Client: The target is a bacterial restriction endonuclease.

Target sequence: MNGTQSQFAASIRDCRATLAQHLAEAIKELHWKDFETLVDLVFRAAGWIRVSVLGQHAKGLDLELVEPIMGDRYVVQVKSCAGLSDVLSTAEQFSRHEYRRVFFVVHTPDTSITNATKIPKHVELVPPERLADLAANAGLTGWIEDKVS

Starting minibinder: SDADDDLERQISEYAERQQALLAENERLRARGDTDSPEFRAVVYELMRVSRRLIELELELSRR

Folding the sequences together gives this model.
Amino acid sequence: MNGTQSQFAASIRDCRATLAQHLAEAIKELHWKDFETLVDLVFRAAGWIRVSVLGQHAKGLDLELVEPIMGDRYVVQVKSCAGLSDVLSTAEQFSRHEYRRVFFVVHTPDTSITNATKIPKHVELVPPERLADLAANAGLTGWIEDKVS
Amino acid sequence: SDADDDLERQISEYAERQQALLAENERLRARGDTDSPEFRAVVYELMRVSRRLIELELELSRR
């Protein structure tokens, strides 16, 4: 790699990675209502349009989203705690024939998720570390900082 | 407060507009009309309204 050409880019990449690590820790400390709000905001800021709230529970939220150009449908399922059986249940509930992707957002995944090697291909796991990357890309870093202060 | 009431009213108005635009987006797409200036205008406005709605919701959350 040409050091003069890539040094600025490498420095930015390192700072973004460090920021993402701090954001992930902050996300783990959010009050539950703020966690749900962050997830809703992250996906809407990325350009998906929320069509409906499919379900809302004391510790769970299901959103249906549409991408307005192609019309692809997505689900975001938000759980406080979950294991692999919950992920598999969700994959069956929201068919790959109807939904392009199911985002399984979990605040506290158990070890059956973290050790899993077989996740249905239309399901994408979104633990706090992944959510932090999404939040940074969505411009929500300041919002998170305010909520944990 | 009056300022919070104004924000909540704006949010409600933008949400209604977003729903109308989403319905129009779906209608045009179902018709196969995705290469038209009409479709592009609806998508543009839908994204503009959706971004504005997020901004208003963030403003309310800071109060």

Consultant: Every structure and binding outcome here comes from computation, and none from measurement.

Client: The first trial is E45D, in the binder's second helix, where the glutamate has no lasting contact with the target. What happens?

Consultant: It scores below the starting design, which remains the incumbent. The model cannot place the variant with confidence. Contacts don't explain this, though aspartate's weaker tendency to form a helix may contribute.

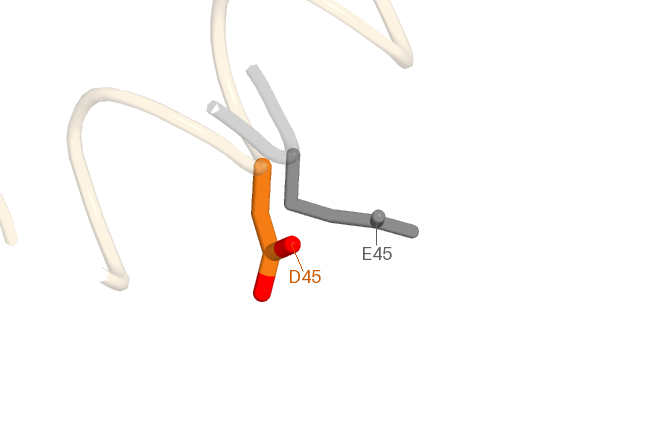
The E45D site, with no target residue near enough to draw; close-ups show old side chains in gray, new ones in orange and target residues in blue. In every panel, a dashed line is a polar contact in that particular model; some don't hold up in repeat predictions, and the text doesn't count them.

Client: What about I54V? That isoleucine, also in the second helix, rests against target R44.

Consultant: Predicted affinity rises, and this becomes the incumbent. Valine keeps the R44 contact, while binder R62 gains a salt bridge to target D146. Removing one carbon may let the helix settle more comfortably.

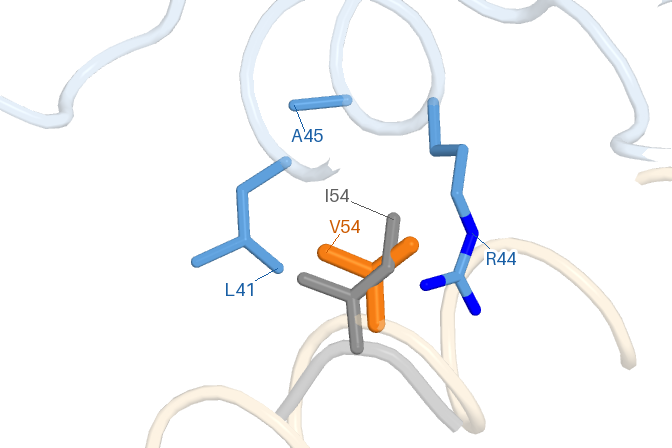
I54V beside target L41, R44 and A45.

Client: Near that helix's end, S61 lies against target W143 and hydrogen-bonds to it, while its backbone bonds to target K147. How does S61Q fare?

Consultant: It is a poorer predicted binder, so serine stays. No reliable bound arrangement emerges. Glutamine may be too long to reproduce serine's short-range hydrogen bond.

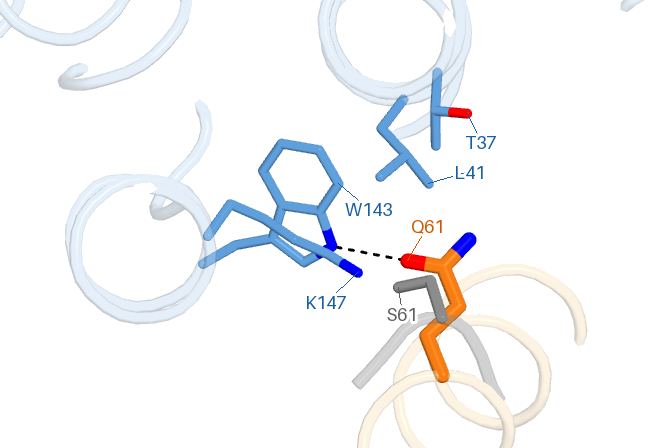
S61Q with target T37, L41, W143 and K147.

Client: In the first helix, N25 touches target P68 and hydrogen-bonds to its backbone. What does N25I do?

Consultant: The modelled interaction gets weaker, and N25 is retained. The variant's placement is uncertain, but an isoleucine side chain cannot donate a hydrogen bond, which plausibly accounts for the loss.

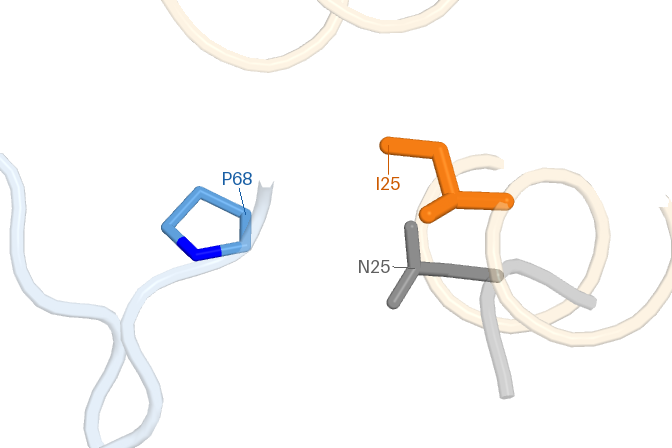
N25I next to target P68.

Client: The incumbent's V54 sits against target R44. What comes of V54A?

Consultant: Predicted affinity falls, so valine stays. Alanine only grazes R44. Binder E57 gains a salt bridge to target R50, but binder Q18 loses target I49 and binder L58 loses target L140. With isoleucine and alanine both behind valine, this spot seems to suit an intermediate size.

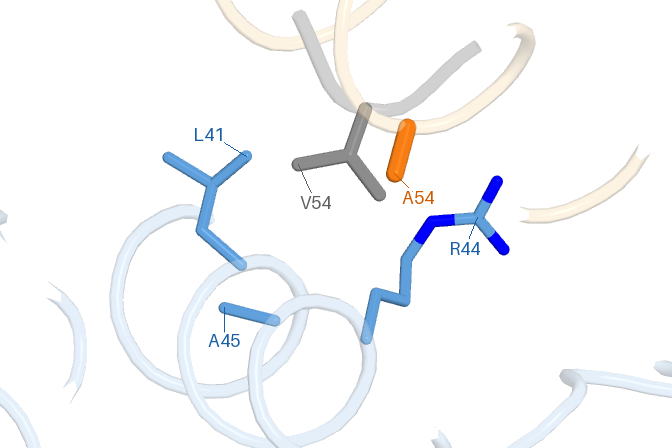
V54A among target L41, R44 and A45.

Client: L58, in the second helix, nestles against target L41, L140 and W143. And L58W?

Consultant: That design is less likely to bind, by the model, and is set aside. It has no dependable docked structure. The patch is hydrophobic, but tryptophan's double ring probably needs more room than it offers.

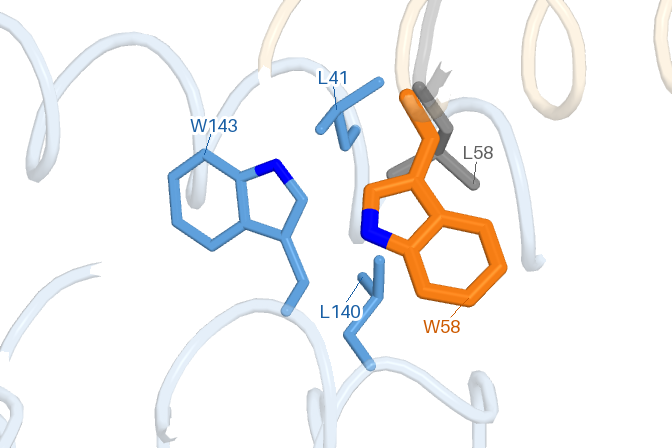
L58W facing target L41, L140 and W143.

Client: Its neighbor E57 forms a salt bridge with target R44, while lying close to the like charge of target D40. How does E57Q compare?

Consultant: It scores far below the incumbent, and the glutamate stays. The model finds no convincing way to dock it. A neutral amide would ease repulsion from D40 but give up the salt bridge, so I infer that the attraction to R44 matters more.

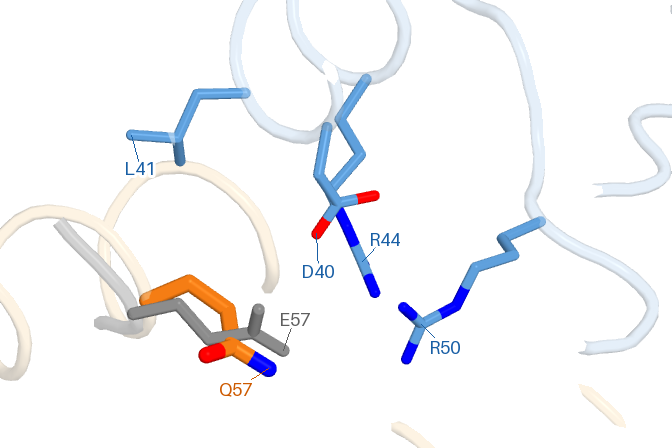
E57Q with target D40, L41, R44 and R50.

Client: Next is L58A, replacing the leucine that contacts target L41, L140 and W143. What is the result?

Consultant: Predicted affinity rises sharply, making this the incumbent. Alanine still touches L41, and its backbone now hydrogen-bonds to W143. Binder R62 also comes to lie against W143 and bonds to the backbone of target G142. A small side chain apparently lets the end of the helix approach more closely, which fits the tryptophan result too.

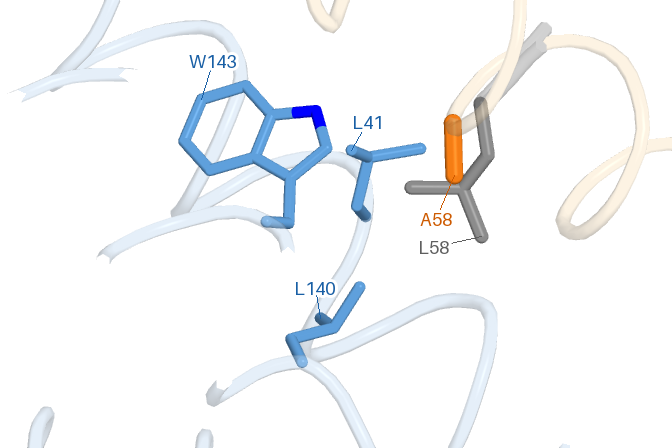
L58A with target L41, L140 and W143.

Client: D33, in the loop between the binder's helices, makes no consistent target contact. What about D33A?

Consultant: It scores about level with the incumbent and is not adopted. Alanine makes no consistent contact either, so the charge here seems to matter little to the interface.

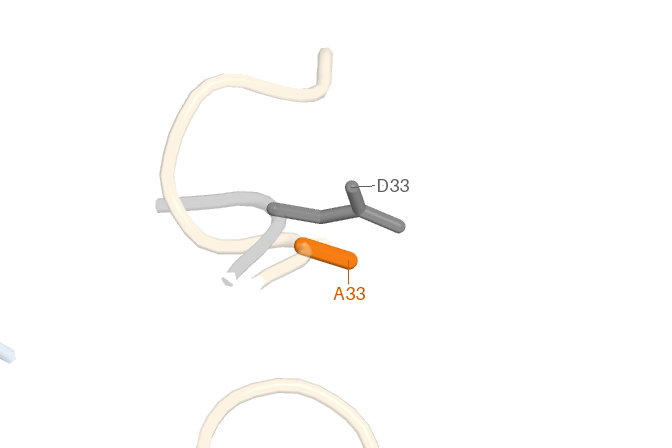
The D33A site, with no target residue close enough to show.

Client: With A58 in place, S61 still hydrogen-bonds to target W143 and, through its backbone, to target K147. What does S61Q do in this setting?

Consultant: The modelled interaction gets weaker, and serine is kept. Glutamine preserves the backbone bond to K147 and reaches target T37, but the bond to W143 disappears. Together with the earlier trial, this suggests that serine's short hydroxyl side chain suits W143 better.

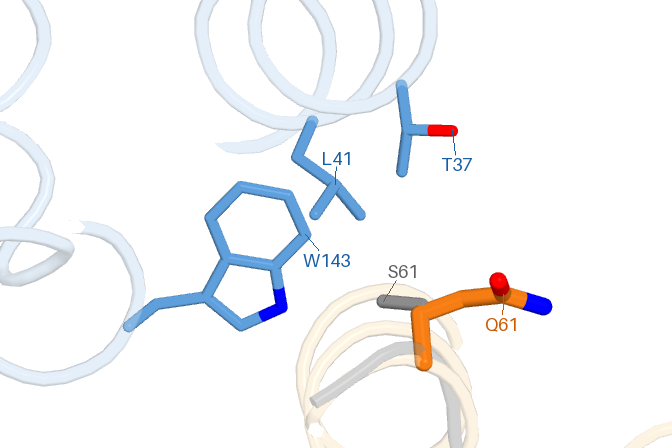
S61Q near target T37, L41 and W143.

Client: Binder S50, midway along the second helix, just brushes target I49. How does S50N turn out?

Consultant: It is a better predicted binder and takes over as the incumbent. Asparagine lies against I49 and hydrogen-bonds to the backbone of target R44, while binder V43 picks up target P68. The amide seems to span a gap that serine is too short to cross.

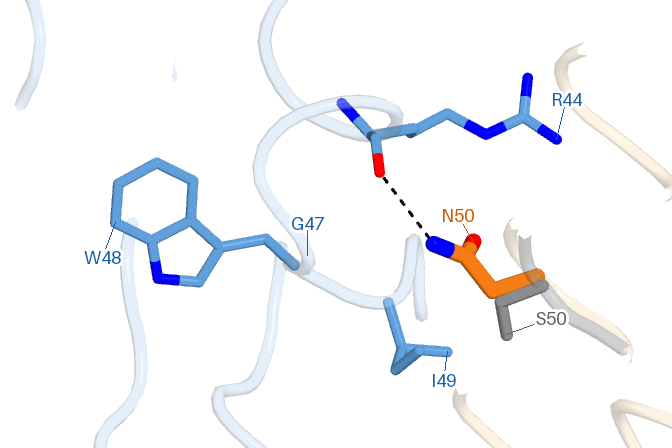
S50N beside target R44, G47, W48 and I49.

Client: In the first helix, R29 hydrogen-bonds to the backbone of target P68 and touches target M70 and G71. What follows from R29F?

Consultant: Predicted affinity is essentially unchanged, so arginine stays. Phenylalanine gives up the hydrogen bond but covers P68, M70 and G71. Binder E26 gains a salt bridge to target R73 and binder M47 meets target I69, while binder N25 loses its packing against P68. The gains and losses appear to cancel.

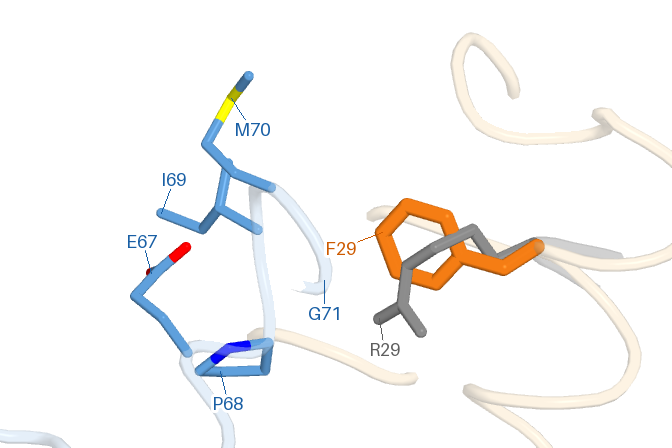
R29F along target E67, P68, I69, M70 and G71.

Client: E38, early in the second helix, has no persistent partner on the target. And E38R?

Consultant: The modelled interaction is about as strong as before, and the incumbent stands. Arginine finds no partner either, although binder R29 slips off target M70. The reversed charge probably sits too far from the target to matter.

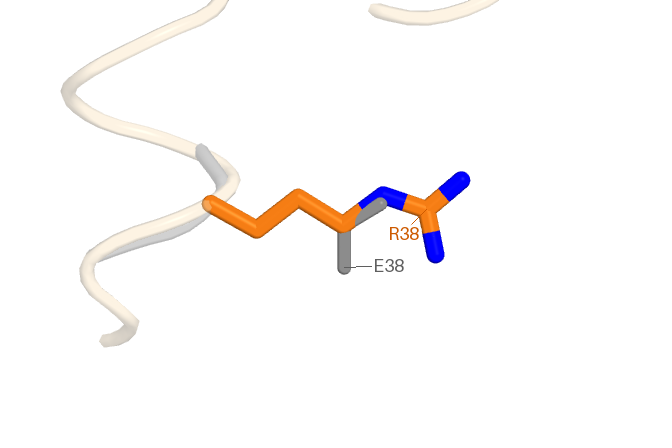
The E38R site, with no target residue within drawing range.

Client: Q19, in the first helix, lightly touches target R50 and V51. What does Q19R bring?

Consultant: The design is about as likely to bind, by the model, and is not carried forward. Arginine holds no regular contact, and binder V43 loses target P68. Those light contacts evidently contribute little.

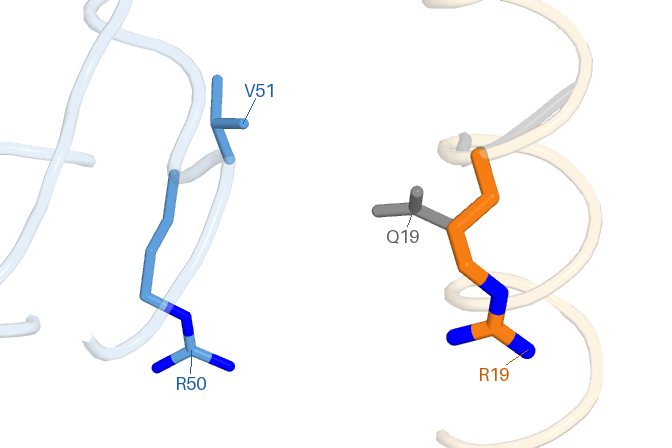
Q19R near target R50 and V51.

Client: Binder N50 bonds to the backbone of target R44 and rests on target I49. What happens with N50F?

Consultant: Predicted affinity falls steeply, so asparagine stays. The model gives no trustworthy complex. Phenylalanine cannot supply the hydrogen bond, and its ring probably crowds the target's backbone. Across serine, asparagine and phenylalanine, a polar side chain of modest reach seems to fit best.

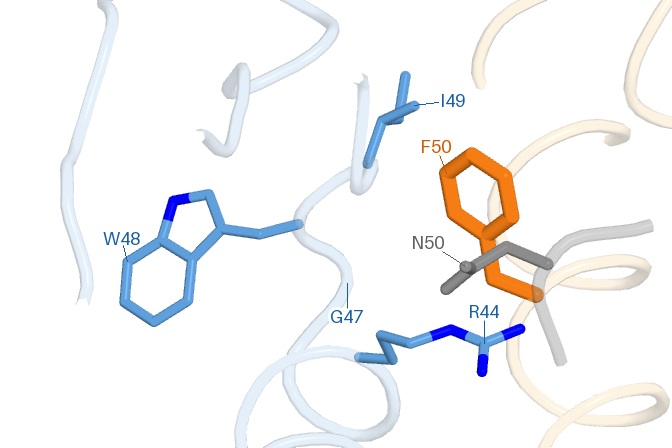
N50F with target R44, G47, W48 and I49.

Client: D35, in the binder's connecting loop, has no stable contact with the target. What about D35G?

Consultant: It scores much the same as the incumbent, which is retained. Glycine stays clear of the target too, and any added loop flexibility appears to have little effect.

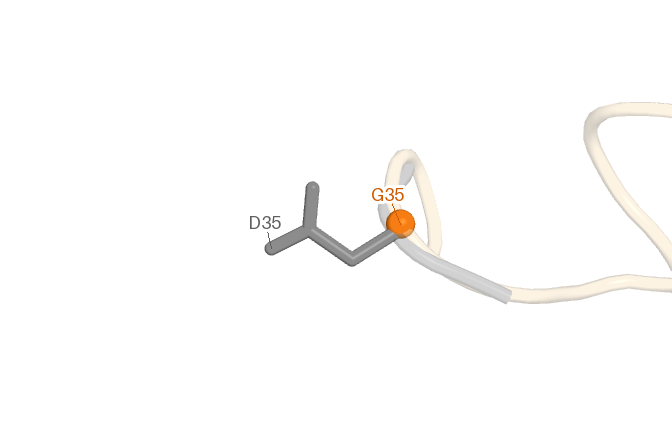
The D35G site, with no target residue near enough to appear.

Client: Which design is best overall?

Consultant: The one carrying I54V, L58A and S50N. It scores far above the start, and its interface is predicted with confidence.

Final sequence: SDADDDLERQISEYAERQQALLAENERLRARGDTDSPEFRAVVYELMRVNRRLVELEAELSRR

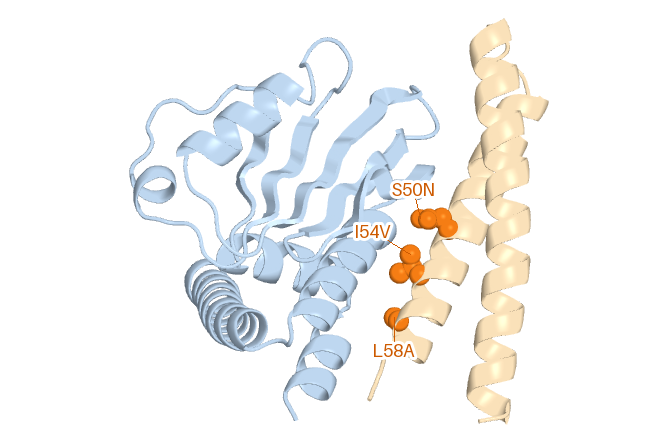
The whole final complex, with the target in pale blue, the binder in pale orange and side chains that differ from the start as orange spheres.

Client: So what does this target want from a binder?

Consultant: The predictions favor a closely fitting second helix with well-placed polar groups. Around target R44, they favor asparagine at binder position 50 to bond to the backbone, valine at 54 to meet R44 and A45, and glutamate at 57 for the salt bridge. Near target L41 and W143, they favor small residues, alanine at binder 58 and serine at 61, with binder R62 reaching target D146.

At the target's P68 loop, the model prefers hydrogen-bonding asparagine to isoleucine at binder 25, while binder 29 accepts arginine or phenylalanine. Binder F39, V43 and M47 also cover target P68 and I69, and binder Q18, L22 and L46 cover target I49 and V51, though none of these is varied here.

The replacements at binder 19, 33, 35 and 38 make little predicted difference, but E45D shows that even a residue without target contacts can matter. The predictions argue against bulky side chains at binder 50 and 58, lengthening 61 to glutamine, shrinking 54 to alanine, and removing the negative charge at 57.